Scientist: What stands out on this target, a YbaK/EbsC family protein from Sutterella, is a phenylalanine in a loop, flanked by a histidine on one side and a proline and an alanine on the other. Here are the two sequences.
Target: MSHEAVRDWLTARGFGDRVHRFEKPSSTVELAAEAIGVEPERIAKTMAIIGPDGPVLVVAAGDRRLDGGKFKRTFHFKPHFIAPAEVEDLVGHAPGGVCPFGVKEGVPVWLDVSLKAYETVWPACGDGTSGAELTPDEMERATDYKGWVDVTRPPAAPAATNPAVG
Starting binder, the first parent sequence: QDSYIEIAGLRLYPDDQTYIDPNGNEYSADVDPKKFFKEVKKALKESNIKYTAKVYDEAATIDFEFEGKKETINIEYDAGEADLDQ

Computed backbone of the complex, before any changes:
């Protein structure tokens, strides 16, 4: 259901031929990066967050982390990640396939400016084995996004086993 | 904009997923999510604060109440590094 709805959604907007099926699982950022053969930052991950008026989706580059302070200043509520067991009922996509396409009516989609760093990014397409390669401008046309936001922070320094020292 | 909570000697910034220890050292869930998760849970337990912690493939949450206010810490990490139950 979820992937078929996404394919219909994208086809209606002229992007149906952009959907790729992968031979390997793509249900996490690292798995998707491996399946596609791109760096993790090229994955467009969709963060599902529960707010006072229901679920909210934020799409960001795969290596970014949600910045709670920026989020609160932008949206004026404290974010809480939606549990995987609840996400399909709330947004219309199962865990591992959450994406900004074909979501339940009334669920707002926001695009994070981190996506603009890349010529193309790879959002999921409703299941854990598919994705689409889109430019940031194509993300605007492929979603019913509410706007661009700046609510993430850059990745931490690589491969440290010691505690961070500020 | 220094919204923090002091628990068990830690200065915790839930929105930033960081804490400062008694020696002034800063620790971040972005750098070491396992240590962050462990030390924050330890501090909540030592302070007799009830909490709910959930661990998923790429994220975890810690929910608790402090001084009558609900607090949530959202932690993200790479799936291959995600044994936060330890």
């Amino acid at each position: 259901m979820s992937h078929e709805a996404v394919r219909d959604w994208l086809t209606a907007r002229g992007f149906g031929d952009r959907v790729h099926r992968f031979e390997k699982p793509s249900s996490t950022v690292e798995l998707a990066a491996e399946a596609i053969g791109v760096e993790p930052e090229r994955i467009a991950k969709t963060m599902a967050i529960i707010g006072p008026d229901g679920p909210v989706l934020v799409v960001a580059a795969g290596d970014r982390r949600l910045d709670g302070g920026k989020f609160k200043r932008t949206f004026h509520f404290k974010p809480h990640f939606i549990a995987p067991a609840e996400v399909e009922d709330l947004v219309g996509h199962a865990p591992g396939g959450v994406c900004p396409f074909g979501v339940k009516e009334g669920v707002p989609v926001w695009l994070d400016v981190s996506l603009k760093a890349y010529e193309t990014v790879w959002p999921a397409c409703g299941d854990g084995t598919s994705g689409a390669e889109l430019t940031p401008d194509e993300m605007e046309r492929a979603t019913d996004y509410k706007g661009w936001v700046d609510v993430t922070r850059p990745p931490a320094a690589p491969a440290a086993t010691n505690p961070a020292v500020g | 904009q220094d919204s923090y909570i002091e628990i068990a000697g830690l200065r915790l910034y839930p929105d930033d997923q960081t804490y400062i220890d008694p020696n002034g050292n800063e620790y971040s869930a972005d750098v070491d999510p396992k240590k962050f998760f462990k030390e924050v849970k330890k501090a909540l337990k030592e302070s007799n604060i009830k909490y709910t912690a959930k661990v998923y493939d790429e994220a975890a949450t810690i929910d608790f109440e402090f001084e009558g206010k609900k607090e949530t810490i959202n932690i993200e990490y790479d799936a291959g590094e995600a044994d936060l139950d330890q």
The phenylalanine is Phe81 of the target. What surrounds it?

Colleague: In the model, binder residues Ala59, Thr61, Asn74 and Glu76 gather on it. Around them the target is rich in positive charge: Lys45, Arg65, Lys72, Lys78 and Arg153. Every structure here, and every gain, loss or tie, is a computer's estimate and not a laboratory result, so whether any design really binds is unknown.

Scientist: Trial 1 is Y27V/V31W/D63L, on strand 4, a loop and strand 6. How does it fare?

Colleague: It falls far behind in the prediction, and the parent sequence stays. Asp63 had hydrogen-bonded to the target's His80, Val31 only grazed Ala156 and Ala160, and Tyr27 had no steady contact. The variant has no reliable modelled placement. Leucine cannot make Asp63's hydrogen bond, which may contribute, but the three mutations are not separated.

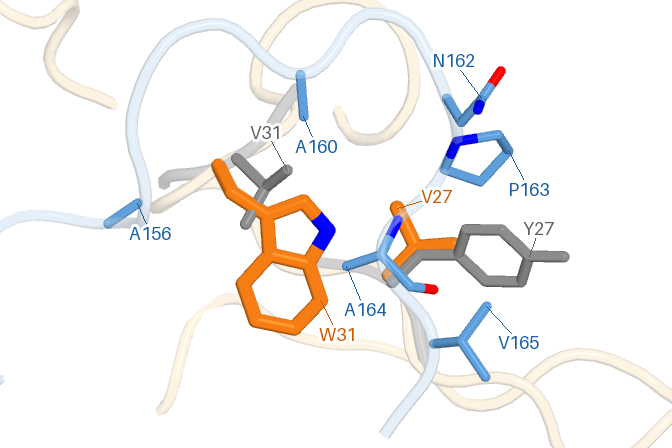
Y27V and V31W near target residues Ala156, Ala160 and Pro163, with the old side chain gray, the new one orange and the target blue. The close-ups each come from a single predicted structure, whose polar contacts are dashed; a bond that most other predictions lack is treated as absent in the text.

Scientist: Trial 2 is A60D/D78L/A79R, one strand residue and two from a loop.

Colleague: Predicted affinity falls sharply, so the parent sequence is kept. Asp78 had paired with the target's Arg65, although it also sat near Glu30, a like charge. Ala79 rested on Thr28, and Ala60 made slight contact with Phe81. No dependable pose remains. Leucine gives up the charge pairing and arginine is much bulkier than alanine; either could matter.

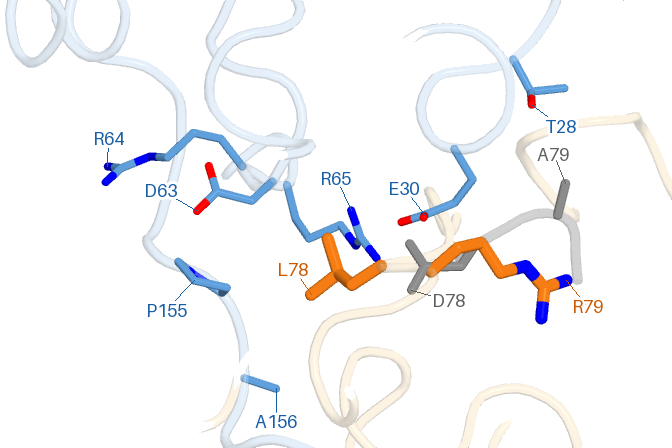
D78L and A79R near target residues Thr28, Glu30 and Arg65.

Scientist: Trial 3 is V31F/T61L/Y77D.

Colleague: The set is predicted to be strongly damaging, and the parent sequence is unchanged. Thr61 had lain against the target's His80 and Phe81, while Val31 and Tyr77 made only marginal contacts, Tyr77's being with Arg65. The model cannot place the variant with confidence. The old contacts don't explain so large a drop.

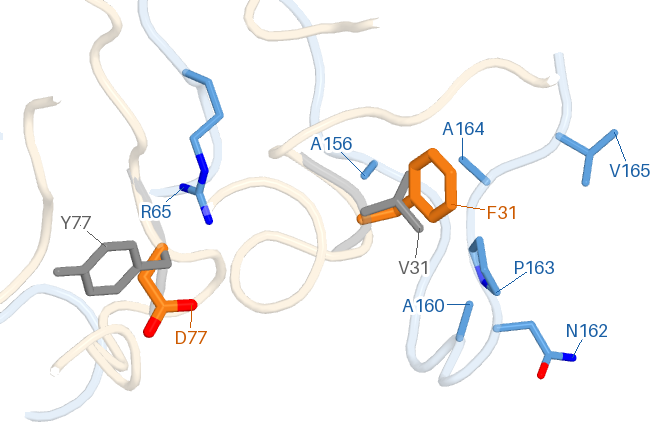
V31F and Y77D near target residues Arg65, Ala156 and Ala160.

Scientist: Trial 4 is E71L/E76I/D78S, two on strand 7 and one in the loop after it.

Colleague: It is predicted to destabilize the complex badly, and it is not carried forward. All three residues had formed salt bridges: Glu71 with the target's Lys78, Glu76 with Lys45, and Asp78 with Arg65. Glu76's side chain also hydrogen-bonded to the backbone of Leu66. The new pose is unreliable. Losing three acids facing a basic surface is a likely reason, though their shares are unknown.

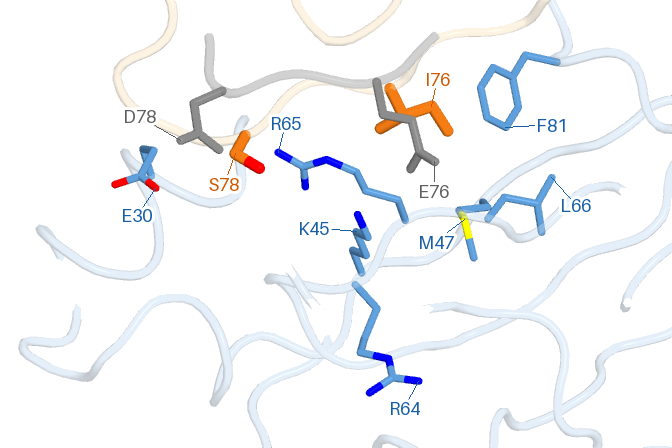
E76I and D78S near target residues Lys45, Arg65, Leu66 and Phe81.

Scientist: Trial 5 is a single mutation, D15K, in a loop.

Colleague: Predicted binding is greatly reduced, so Asp15 stays. It had bridged to the target's Lys72, lain against Gly68 and shared a backbone-to-backbone hydrogen bond with that glycine. With lysine, no trustworthy pose is found. Reversing the charge probably sets lysine against lysine.

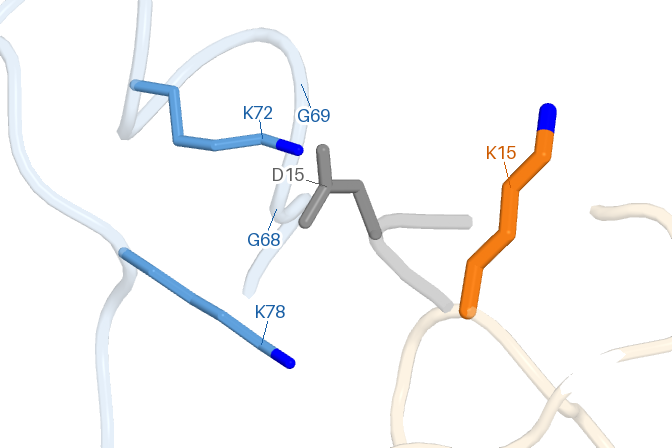
D15K near target residues Gly68, Gly69, Lys72 and Lys78.

Scientist: Trial 6 is E26D/K35I/N74D, on strand 4, helix 1 and strand 7.

Colleague: It comes out far behind in the prediction, and the parent sequence holds. Glu26 and Lys35 had no steady target contact. Asn74's side chain had hydrogen-bonded to the backbone of the target's Pro79 and Phe81. The variant's position is uncertain. Aspartate is similar in size but lacks the amide, a possible cause that this combined trial cannot isolate.

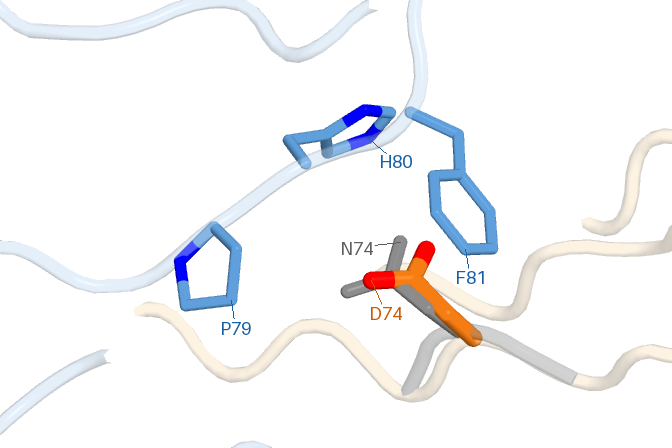
N74D near target residues Pro79, His80 and Phe81.

Scientist: Trial 7 is D30M, in a loop.

Colleague: The mutation is predicted to be damaging, by a plain margin, and Asp30 is retained. Asp30 had a salt bridge with the target's Arg153 and also touched Arg65. Met30 is placed confidently and reaches Arg65, Arg153, Pro155 and Ala156. That is wider contact, but methionine has no charge to offer the arginines, which probably costs more.

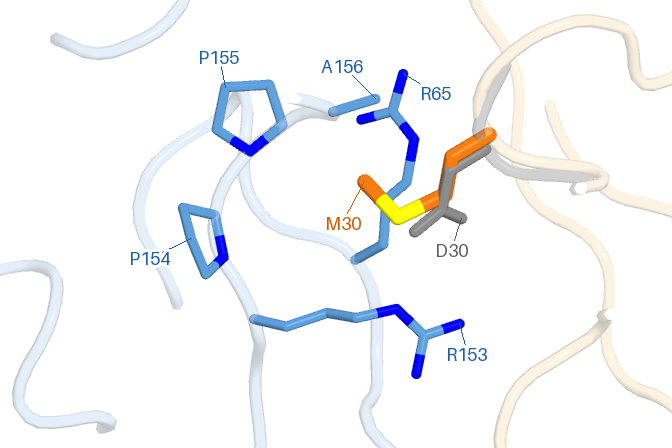
D30M near target residues Arg65, Arg153, Pro155 and Ala156.

Scientist: Trial 8 is D63Q, on strand 6.

Colleague: Predicted affinity drops by a large amount, and the parent sequence stands. Asp63 had hydrogen-bonded to the target's His80 and nestled beside it. No firm pose survives with glutamine. It is polar too, but longer and uncharged, so it may not fit the same spot.

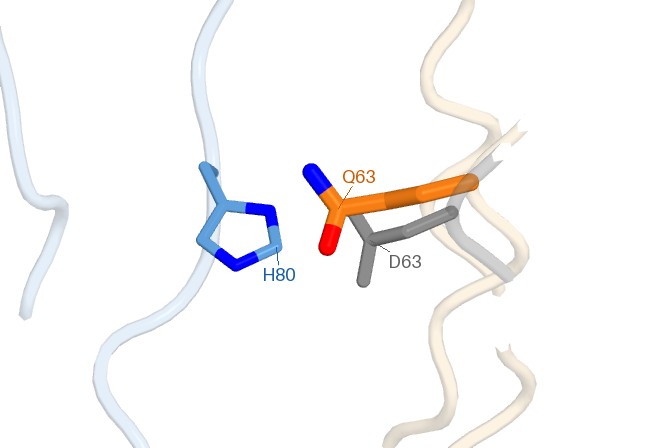
D63Q near target residue His80.

Scientist: Trial 9 is A59N, also on strand 6.

Colleague: It is predicted to destabilize the complex severely, so Ala59 remains. The alanine had sat against the target's Phe81. With asparagine, the modelled pose is no longer dependable. A larger, polar side chain is probably a poor partner for that aromatic ring.

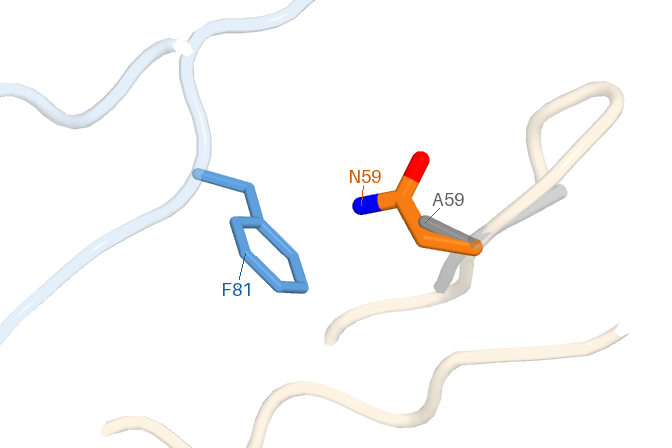
A59N near target residue Phe81.

Scientist: Trial 10 is K35Q/A60L/E76D.

Colleague: The combination lands far behind in the prediction and is dropped. Glu76 had bridged to the target's Lys45, contacted Arg65 and Phe81, and hydrogen-bonded to Leu66's backbone. Ala60 brushed Phe81, and Lys35 had no steady contact. The pose is again unreliable. Aspartate keeps the charge but is shorter, so it may not reach as far; the trial does not isolate it.

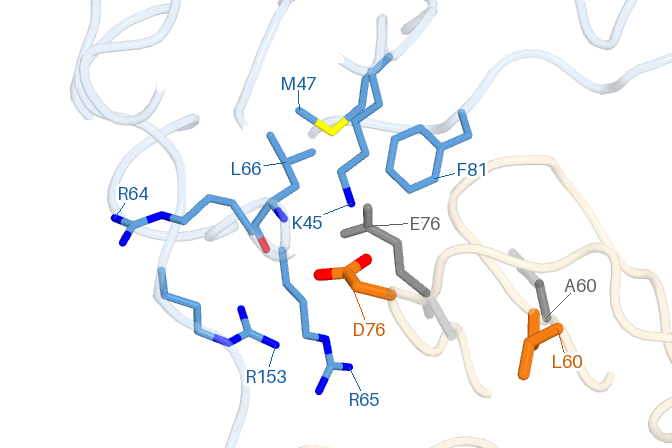
E76D and A60L near target residues Lys45, Arg65, Leu66 and Phe81.

Scientist: Trial 11 is D16T, next to Asp15 in the loop.

Colleague: It comes out ahead in the prediction, by a plain margin, and becomes the new parent sequence. Asp16 had sat near the target's Asp67, a like charge. Thr16 lies against Arg153, and its backbone hydrogen-bonds to that residue. Elsewhere Asp30 gains a salt bridge with Arg65, while Glu71 loses its bridge to Lys78 and Asp78 its bridge to Arg65. Relief from the repulsion is a plausible reason.

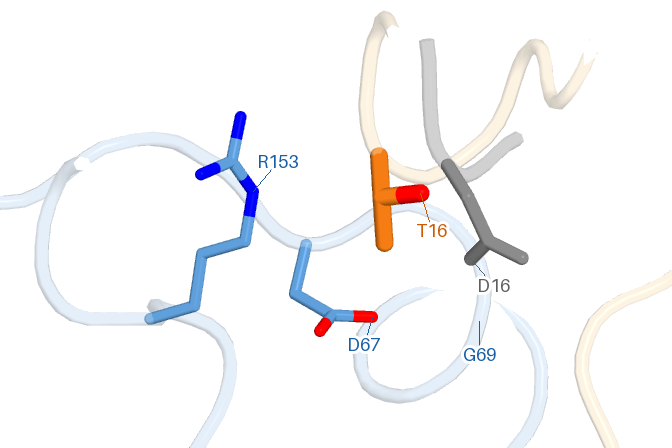
D16T near target residues Asp67, Gly69 and Arg153.

Scientist: Trial 12 is D15Y, made on the parent sequence that now carries Thr16.

Colleague: Predicted binding is much reduced, and Asp15 is kept. It had bridged to the target's Lys72, rested on Gly68 and Gly69, and kept its backbone hydrogen bond to Gly68. No confident placement is found for the tyrosine variant. Tyrosine is bulkier and cannot replace the salt bridge, which may be the reason.

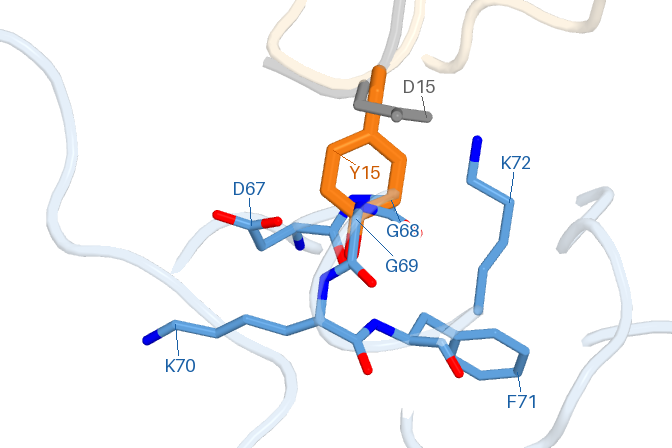
D15Y near target residues Gly68, Gly69 and Lys72.

Scientist: Trial 13 is E76F, on strand 7.

Colleague: The mutation is predicted to be disadvantageous, by a plain margin, and Glu76 stays. Phe76 packs on the target's Val29, Lys45 and Arg65, and its backbone hydrogen-bonds to Arg65. It gives up the salt bridge with Lys45, the bond to Leu66's backbone and the contact with Phe81. The added hydrophobic surface probably doesn't repay the lost charge.

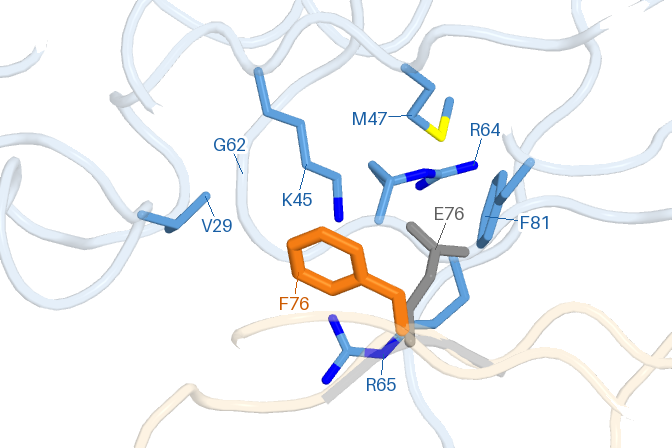
E76F near target residues Val29, Lys45, Arg65 and Phe81.

Scientist: Trial 14 is D15Y/T61V/T72V.

Colleague: Predicted affinity falls heavily, and the parent sequence is unchanged. Asp15 had held Lys72, Thr61 had touched His80 and Phe81, and Thr72 had touched His80, all on the target. In the new model none of the three positions keeps a steady contact, and Thr16 leaves Arg153. The binder seems to have lost its original seat, but the trial can't say which mutation is responsible.

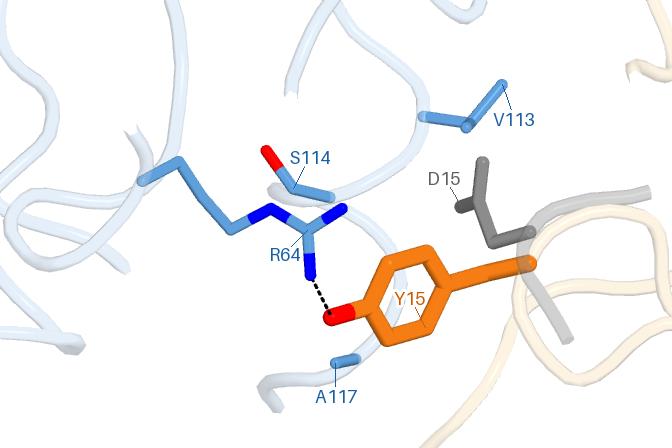
D15Y in the new pose, near target residues Arg64, Val113, Ser114 and Ala117.

Scientist: Trial 15 is K69E/T72V/D83N, two on strand 7 and one in a loop.

Colleague: The set is predicted to be advantageous, by a plain margin, and is carried forward as the new parent sequence. Lys69 had sat near the target's Lys78, a like charge; Glu69 makes no steady contact. Val72 still packs on His80, and position 83 touches nothing steadily before or after. Glu71 regains its salt bridge with Lys78. Removing the repulsion at position 69 may help, but credit can't be divided among the three.

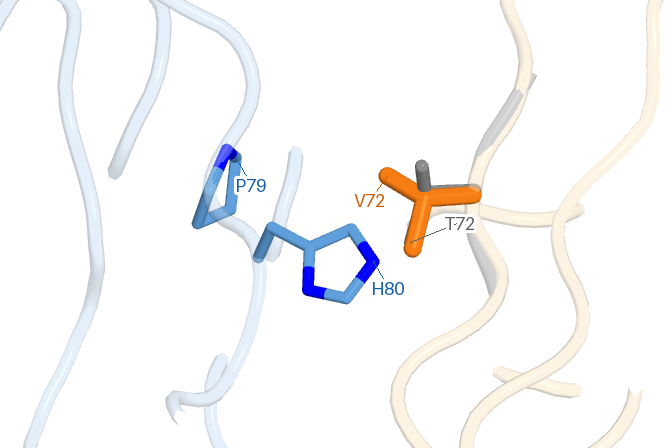
T72V near target residues Pro79 and His80.

Scientist: Trial 16 is D15Y/Q17S/T61V, on that new parent sequence.

Colleague: Predicted binding is essentially unchanged, so the parent sequence stays. Tyr15 keeps the backbone hydrogen bond to the target's Gly68 and packs on Gly68, Gly69, Lys72 and Lys78, without Asp15's salt bridge. Gln17's hydrogen bond to Arg153 disappears, while Val61 still covers His80 and Phe81. The new packing may offset the lost polar contacts. Why tyrosine is tolerated here but not in the earlier trials, the contacts don't settle.

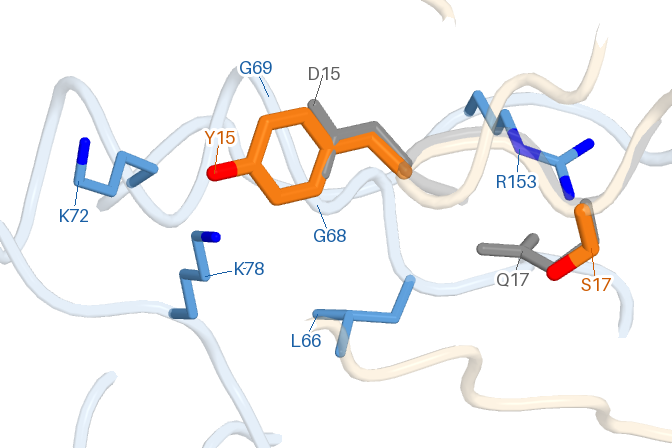
D15Y and Q17S near target residues Gly68, Lys72, Lys78 and Arg153.

Scientist: Trial 17 is T61Q, on strand 6.

Colleague: It comes out plainly behind in the prediction, and Thr61 is kept. Gln61 gains a hydrogen bond to the target's His80 and still packs on Phe81. But Asp63 no longer packs on His80, and Asn74 loses its bond to Phe81's backbone. The longer side chain probably disturbs its neighbours.

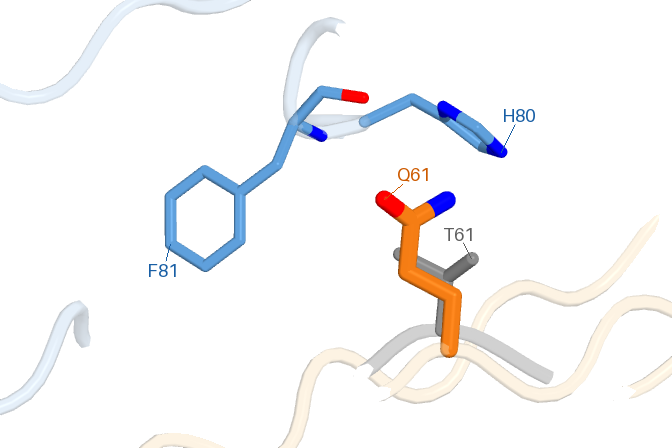
T61Q near target residues His80 and Phe81.

Scientist: Which sequence is best overall, then?

Colleague: The parent sequence from trial 15, which carries D16T/K69E/T72V/D83N and is predicted to bind far better than the start.
Final binder: QDSYIEIAGLRLYPDTQTYIDPNGNEYSADVDPKKFFKEVKKALKESNIKYTAKVYDEAATIDFEFEGEKEVINIEYDAGEANLDQ

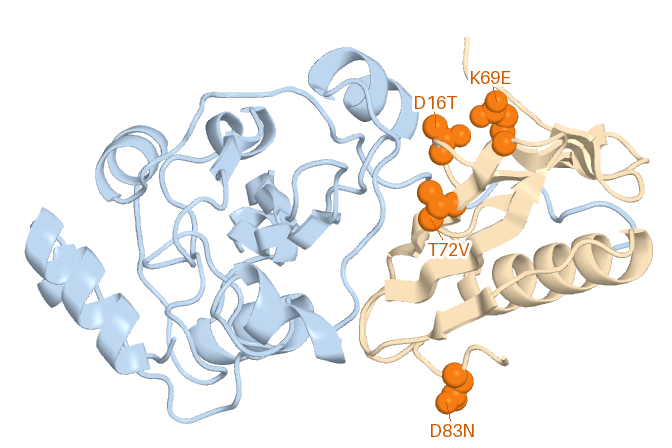
The whole final complex, with the target pale blue, the binder pale orange and the side chains that differ from the start as orange spheres.

Scientist: What does this target want from a binder?

Colleague: The predictions favor acids facing its basic patches. Asp30 serves Arg65 and Arg153, and Glu76 serves Lys45; at both positions a hydrophobic replacement tested alone scores worse. Asp15 suits Lys72, and lysine there is strongly disfavored, though tyrosine is tolerated in one combination. Glu71 pairs with Lys78, but its own weight was never isolated.

Around His80 and Phe81, they favor a close fit: small Ala59, Asp63 for His80, and a compact Thr61, with valine tolerated there in one combination. Val72 appears in the best design, and Asn74 probably matters for its bonds to the loop's backbone, though both were changed only alongside other residues.

What to avoid is like charge facing like charge, most clearly at position 16 beside Asp67, and perhaps at position 69 beside Lys78. Be wary, too, of trading a well-placed charge for more contact area, or of lengthening a side chain in the snug region around His80.